User: The target is small ribosomal subunit protein eS19 from Candidatus Nanohaloarchaea.

Target sequence: MTTVYDVKAEPLIQEVADNLQEEFEAPEWTKYVKSGSNRDNPPEQEDWYHIRSAAILRKIYTDGPLGVSKLRTIYGSRQDNGHGPEHHGKASGKVIRTALQNLEEADLVETEEGEGRKITDQGKSFLDEKSEKVI

Starting nanobody, numbered sequentially along the chain: DVQLVESGGGVVQPGGSLRLSCVASGYTFGIRSAGWYRQAPGKEREKVAHIGRYLKNRYADSAKGRFTISRDESKNTVYLQMNSLRPEDTAAYYCRAKLSGSKTFYWGQGTLVTVSS

Co-folded model of the target and the binder:
């Protein structure tokens, strides 16, 4: 009954991120990608990787299938780097690819050749269930 | 001090079954999520199965249909039931788990499984 389309994105993304923390650990290198004042902030800001992973999952639900290129445009391509494509592309692409790998290992998305990643039946059910909890 | 202790390994003939156990020892209140990994001589360690808190259990392709991961919360134990064992399943098997009150995963010391004819 309740689906992803029936709820605000932000509460859903946070709820999903909290659940994903129990399913996979953020890669060690994610400590070095996070911008801003890092070590003096509360731990809640340290869950950005799971928040990004949750946002990606939701986006694939609503707009999928999506590939790395489109996801980089949505989330990473223009944050603070207008002239260093080596630095920008590596950081953004690595985050997106790693998050997709984690989501695929959790059976929430699957590779669709030539199209990128699409939501699985388990991923759809997971997001709809969490949508009902946040409404 | 928190430790994961694996048990249940041994020598078994092809086609046989083993049940591995992973128990969190110490004053922990439980295993929140866990996985089984294996490493054969000369090979990279590979994930075999995972049991999370919220999502369906997951298995490597090599284990699907033969291995079952499960949890008994009353015993603070995670199991790997291994059926239809093959010589290719010979490896050291390791438990990896996230425990209540911890932000990281812990590793066990491993239990050896040998499948030989």
């Amino acid at each position: 009954m309740t689906t992803v389309y029936d709820v605000k994105a932000e509460p859903l993304i946070q709820e999903v991120a909290d659940n994903l923390q129990e399913e996979f650990e953020a890669p060690e290198w994610t400590k070095y990608v996070k911008s801003g004042s890092n070590r003096d902030n509360p731990p809640e800001q340290e869950d950005w990787y799971h928040i990004r992973s949750a946002a990606i999952l939701r986006k694939i639900y609503t707009d999928g299938p999506l590939g790395v290129s489109k996801l980089r445009t949505i989330y990473g391509s223009r944050q603070d780097n207008g002239h260093g494509p080596e630095h920008h592309g590596k950081a953004s692409g690595k985050v997106i690819r790693t998050a997709l790998q984690n989501l695929e290992e959790a059976d929430l998305v699957e590779t669709e050749e030539g199209e990128g990643r699409k939501i699985t039946d388990q991923g759809k059910s997971f997001l709809d269930e969490k949508s009902e909890k946040v409404i | 001090d928190v430790q994961l202790v694996e048990s249940g390994g041994g020598v078994v003939q092809p086609g046989g079954s083993l049940r591995l156990s992973c128990v969190a020892s110490g004053y922990t209140f439980g295993i929140r999520s866990a996985g089984w990994y294996r490493q054969a001589p000369g090979k990279e360690r590979e994930k075999v199965a995972h049991i999370g808190r919220y999502l369906k259990n997951r298995y490597a392709d090599s284990a699907k249909g033969r291995f079952t991961i499960s949890r008994d919360e009353s015993k603070n134990t995670v199991y790997l039931q291994m059926n239809s064992l093959r010589p290719e399943d010979t490896a050291a098997y390791y438990c990896r788990a996230k425990l209540s009150g911890s932000k990281t995963f812990y590793w066990g010391q491993g239990t050896l499984v040998t499948v030989s004819s």

Reply: All structures and outcomes here are computed predictions, not laboratory measurements.

User: What happens with arginine in place of the nanobody's Ser33, a CDR1 residue that hydrogen-bonds to the backbone of target Glu22?

Reply: The change is predicted to be harmful, so the starting design remains the template. No reliable pose emerges. Arginine's charge suits a glutamate, but it may be too long to fit this close to the target's backbone.

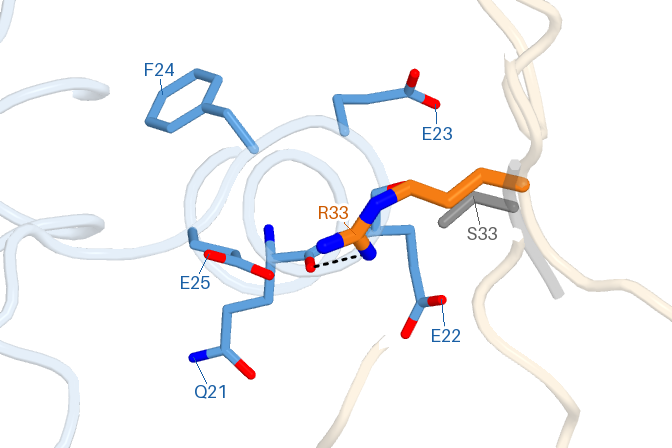
Arginine in place of Ser33 near target Gln21 to Glu25, with the old side chain gray, the new one orange and target residues blue. The close-ups each come from a single predicted structure, whose polar contacts are dashed; only those that persist from model to model count as bonds in the text.

User: How about glycine in place of Ser33, asparagine in place of Leu55, lysine in place of Arg58 and asparagine in place of Lys98? In CDR2, Leu55 lies against target Glu23, Ala106, Leu108 and Phe126, and Arg58 pairs with Glu23. In CDR3, Lys98 pairs with Glu22.

Reply: The modelled interaction gets weaker, and the template stays. The binder's placement is uncertain. Putting polar asparagine against a largely hydrophobic patch may be costly, but the changes cannot be judged separately.

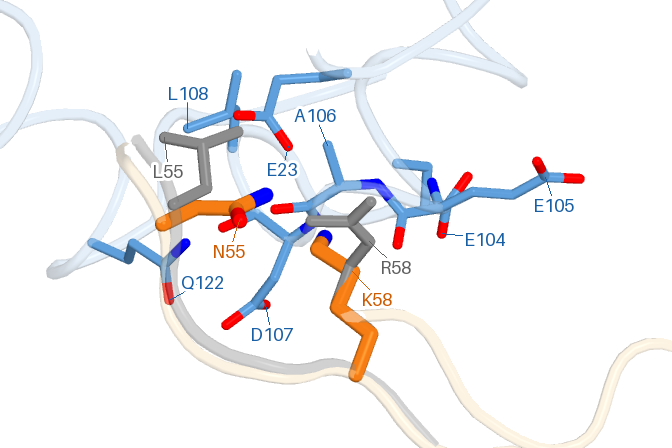
Asparagine in place of Leu55 and lysine in place of Arg58, overlaid on the earlier pose near target Glu23, Ala106 and Leu108.

User: And leucine in place of Tyr54? That CDR2 tyrosine rests on target Asn19 and Glu22, and its backbone bonds to Glu23.

Reply: It is predicted to be damaging and is not kept. With no dependable pose, the reason is tentative: this polar helix surface may prefer a flat ring with a polar group to a branched hydrocarbon.

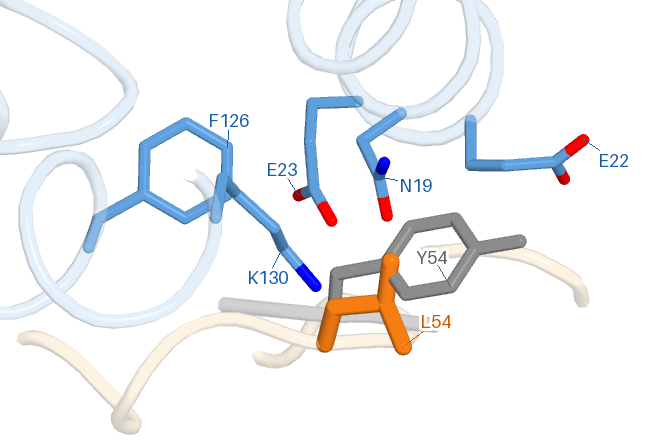
Leucine in place of Tyr54, with target Asn19, Glu22, Glu23, Phe126 and Lys130.

User: What about lysine in place of Arg32 and tryptophan in place of Phe105? Arg32, in CDR1, forms a salt bridge with target Glu22, while Phe105, in CDR3, has no consistent contact.

Reply: The modelled interaction gets much stronger, and this candidate becomes the template. Lys32 preserves the salt bridge, Trp105 reaches target Glu25, and binder Ser33 gains another hydrogen bond to Glu22. The larger ring plausibly fills a gap, though either change could be responsible.

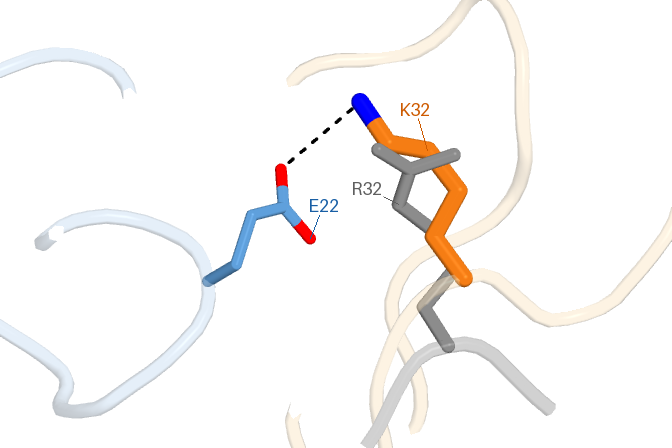
Lysine in place of Arg32, beside target Glu22.

User: Suppose we put glycine in place of Ser33, histidine in place of Tyr54, proline in place of Lys56 and histidine in place of Arg96. Ser33 bonds to target Glu22, and Tyr54 covers Asn19, Glu22 and Glu23. Lys56 in CDR2 currently pairs with Asp107, and Arg96 in CDR3 with Glu25.

Reply: Together they are predicted to be advantageous, and all are carried into the template. Gly33 only grazes target Glu22, His54 hydrogen-bonds to Asn19 and Glu22, Pro56 rests on Gln122, and His96 hydrogen-bonds to Glu25. Binder Arg53 gains a salt bridge with Glu22 as Lys98 loses its own. Well-placed hydrogen bonds may matter more here than added positive charge, but no single change can take the credit.

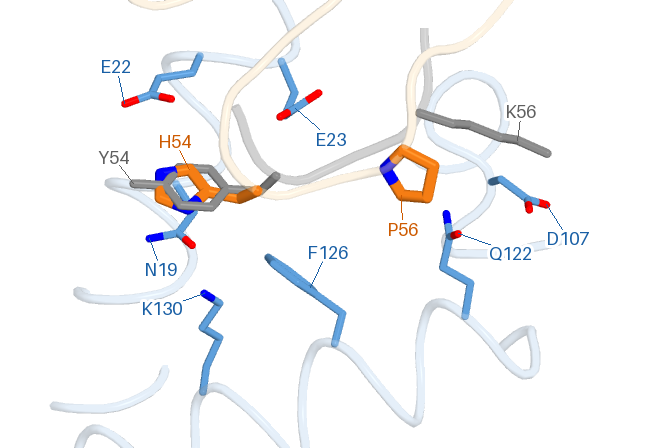
Histidine in place of Tyr54 and proline in place of Lys56, with target residues including Asn19, Glu22, Asp107 and Gln122.

User: What follows from proline in place of Gly33, glycine in place of His54, proline in place of Arg58 and valine in place of Trp105? Gly33 and His54 have the contacts just described. Arg58 grips target Glu23, Glu105 and Ala106, and Trp105 now spans Glu22 through Glu25.

Reply: This set is predicted to be very harmful, leaving the template as it is. The complex has no trustworthy arrangement. Losing the rings and the arginine probably strips away much of the interface, and the prolines may distort their loops.

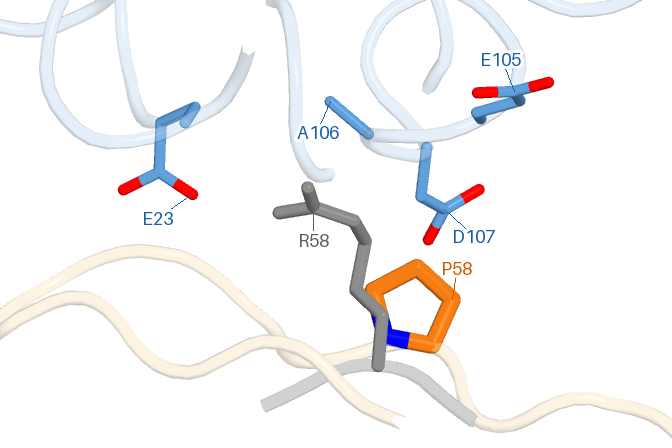
Proline in place of Arg58, overlaid on the earlier pose beside target Glu23, Glu105, Ala106 and Asp107.

User: How does serine in place of Gly52 fare? This CDR2 glycine just brushes target Glu22 and Glu23.

Reply: The change is predicted to be helpful and joins the template. Ser52 sits against Glu22 and hydrogen-bonds to Glu23, while binder His50 and Arg58 give up bonds to Glu23's backbone. A small hydroxyl group seems to fill the space and supply a partner for the glutamate.

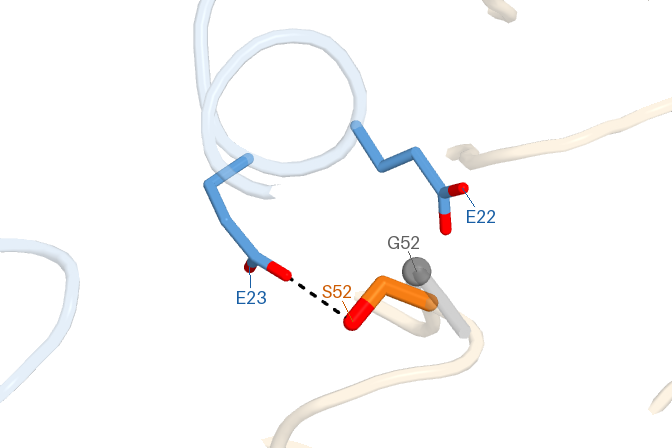
Serine in place of Gly52, beside target Glu22 and Glu23.

User: And tyrosine in place of Arg53? That CDR2 arginine lies along target Glu22, with both a salt bridge and a backbone hydrogen bond.

Reply: It is predicted to be tolerated, with about the same result, so the template keeps arginine. Tyr53 loses the salt bridge but retains the packing and backbone bond, which suggests that these matter more than the charge.

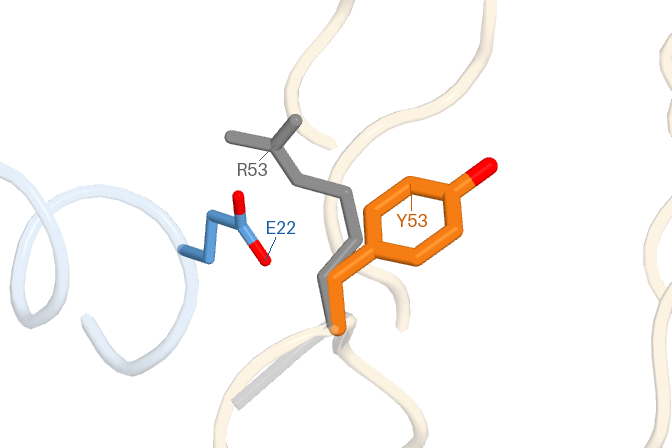
Tyrosine in place of Arg53, beside target Glu22.

User: What about isoleucine in place of Gly33, which hardly meets target Glu22, and leucine in place of Pro56, which rests on Gln122?

Reply: The modelled interaction gets much weaker, and neither is kept. There is no reliable pose to inspect. Isoleucine may crowd position 33, or losing proline may loosen CDR2.

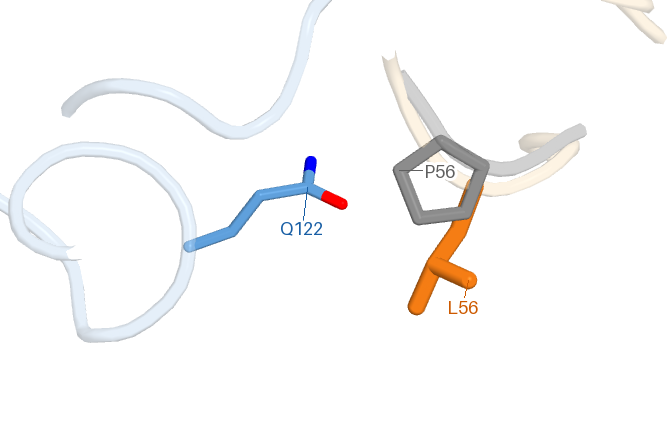
Leucine in place of Pro56, beside target Gln122.

User: Consider phenylalanine in place of Leu55 and glutamate in place of Trp105. The leucine nestles among target Glu23, Leu108, Gln122 and Phe126, and the tryptophan covers Glu22 through Glu25.

Reply: The pair is predicted to be severely damaging, and the template stands. The binder's position becomes uncertain. A glutamate would probably be repelled by that acidic stretch, and phenylalanine may be too large for leucine's niche.

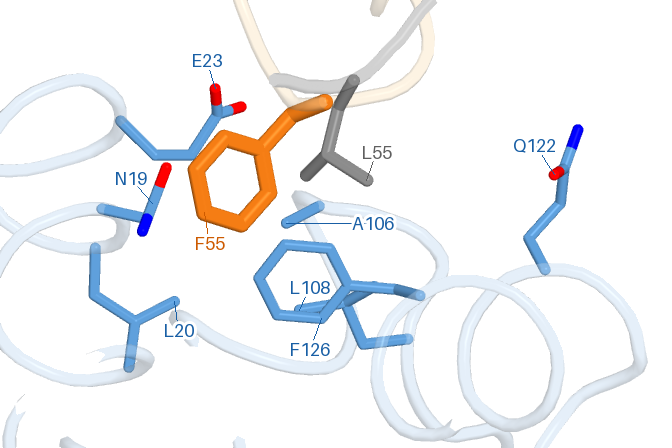
Phenylalanine in place of Leu55, among target residues including Glu23, Leu108, Gln122 and Phe126.

User: What of serine in place of Lys98, now only skimming target Gln21, with asparagine in place of Trp105, which covers that acidic stretch?

Reply: The modelled interaction weakens greatly, so both are dropped. The binder shifts: Ser98 meets target Phe24 and bonds to Glu25's backbone, while Asn105 makes only glancing contacts. The binder's framework Lys47 loses its salt bridge with target Glu105, and binder His50 lets go of Glu22 and Glu23. The broad tryptophan ring may have been holding the orientation.

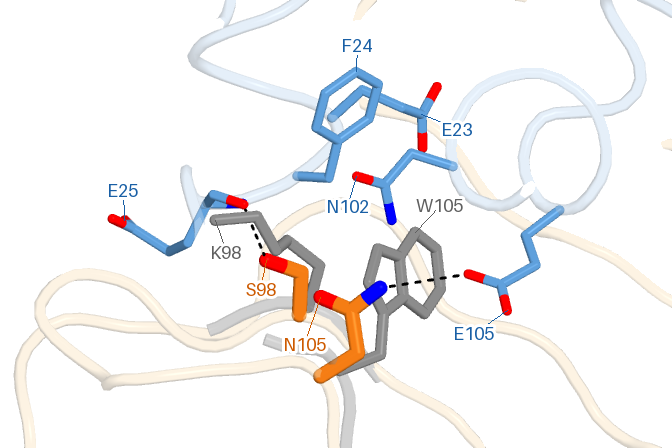
Asparagine in place of Trp105 and serine in place of Lys98, with the old binder overlaid on the new pose near target Phe24 and Glu25.

User: And lysine in place of Gly33, at the edge of target Glu22, with glutamine in place of Arg53, which pairs with that glutamate?

Reply: This candidate is predicted to be very harmful and is set aside. No convincing pose results. Since tyrosine can replace Arg53, lost charge alone is an unlikely explanation. Crowding at position 33 fits the earlier candidates, though glutamine may contribute.

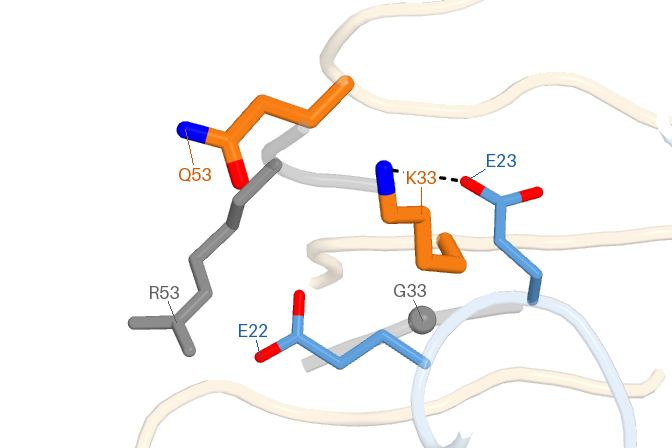
Lysine in place of Gly33 and glutamine in place of Arg53, near target Glu22 and Glu23.

User: What happens with histidine in place of Ser52 and histidine in place of Arg53? Both original residues lie against target Glu22, and the serine bonds to Glu23.

Reply: A much weaker modelled interaction leaves the template unchanged. His52 still bonds to Glu23, but His53 nearly loses touch with Glu22. Binder His54 loses its bond to Glu22, and Arg58 its salt bridges with target Glu23 and Glu105. A ring at position 52 may push the loop out of place.

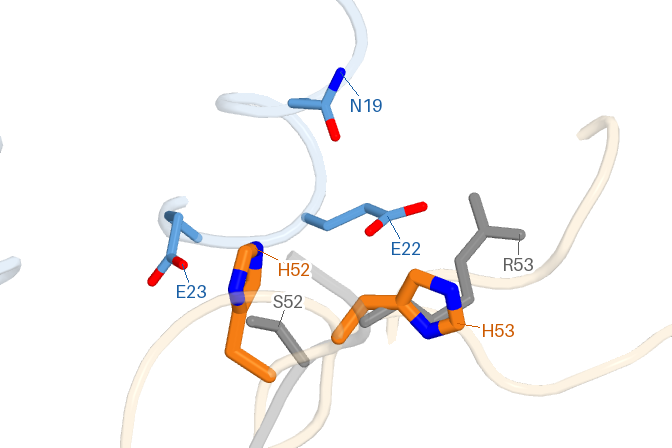
Histidines in place of Ser52 and Arg53, near target Asn19, Glu22 and Glu23.

User: How about phenylalanine in place of Arg58, which pairs with target Glu23 and Glu105, and tyrosine in place of His96, which bonds to Glu25?

Reply: These are predicted to be highly damaging and are not adopted. Phe58 merely leans on target Glu105, and Tyr96 finds no lasting contact. Losing polar links to these glutamates probably explains the result.

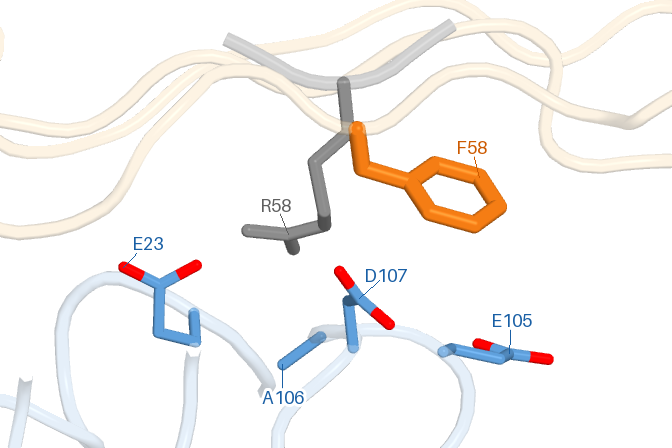
Phenylalanine in place of Arg58, with target Glu23, Glu105, Ala106 and Asp107.

User: What about leucine in place of Lys32, arginine in place of Ser52, isoleucine in place of Leu55 and tyrosine in place of Lys103? Lys32 touches target Glu22, Ser52 bonds to Glu23, Leu55 fills the niche by Leu108 and Phe126, and Lys103 in CDR3 touches Glu46.

Reply: The modelled interaction gets far weaker, and the template holds. Leu32 still touches target Glu22, Arg52 pairs with Glu23, and Tyr103 adds hydrogen bonds to target Glu46 and His50. However, Ile55 loses Leu108 and Gln122, binder His54 loses its bonds to Asn19 and Glu22, and Arg58 no longer pairs with Glu23. The new contacts apparently cannot make up for a disturbed CDR2.

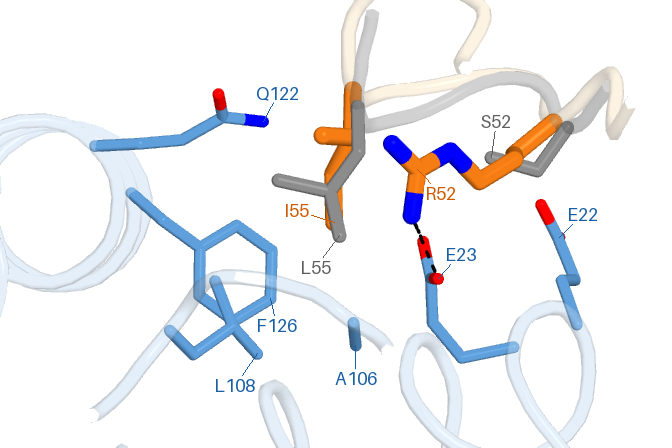
Isoleucine in place of Leu55 and arginine in place of Ser52, with target residues including Glu23, Leu108 and Phe126.

User: Which design is best overall, and what does this target want from a binder?

Reply: The best is the template that gained Ser52, which also carries Lys32, Gly33, His54, Pro56, His96 and Trp105. Its modelled interaction is far stronger than the starting design's, and its interface is confidently predicted.

Final sequence: DVQLVESGGGVVQPGGSLRLSCVASGYTFGIKGAGWYRQAPGKEREKVAHISRHLPNRYADSAKGRFTISRDESKNTVYLQMNSLRPEDTAAYYCHAKLSGSKTWYWGQGTLVTVSS

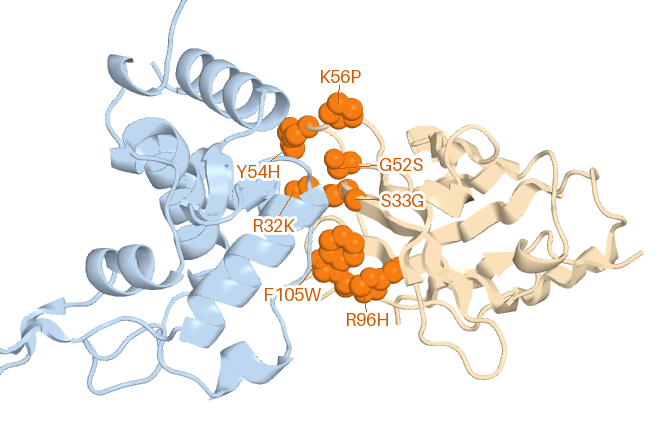
The final complex, with the target pale blue, the binder pale orange and side chains that differ from the start as orange spheres.

The predictions favor a binder that surrounds the target's acidic stretch from Glu22 to Glu25, mainly with CDR2. That means a small hydrogen-bonding residue at binder position 52, arginine or tyrosine at 53, and a polar ring at 54 facing target Asn19. Leucine at 55 suits the niche by target Leu108 and Phe126, and arginine at 58 links target Glu23 and Glu105. From CDR3, the favored designs lay tryptophan at 105 across the stretch and offer Glu25 a hydrogen bond from position 96.

The predictions disfavor anything larger than serine at 33, bulk at 52, leucine at 54, replacing Leu55 or Arg58, and small or acidic residues at 105. Most of these preferences come from combined changes, so the firmest are serine over glycine at 52, the tolerance for tyrosine at 53, and avoiding arginine at 33 and leucine at 54.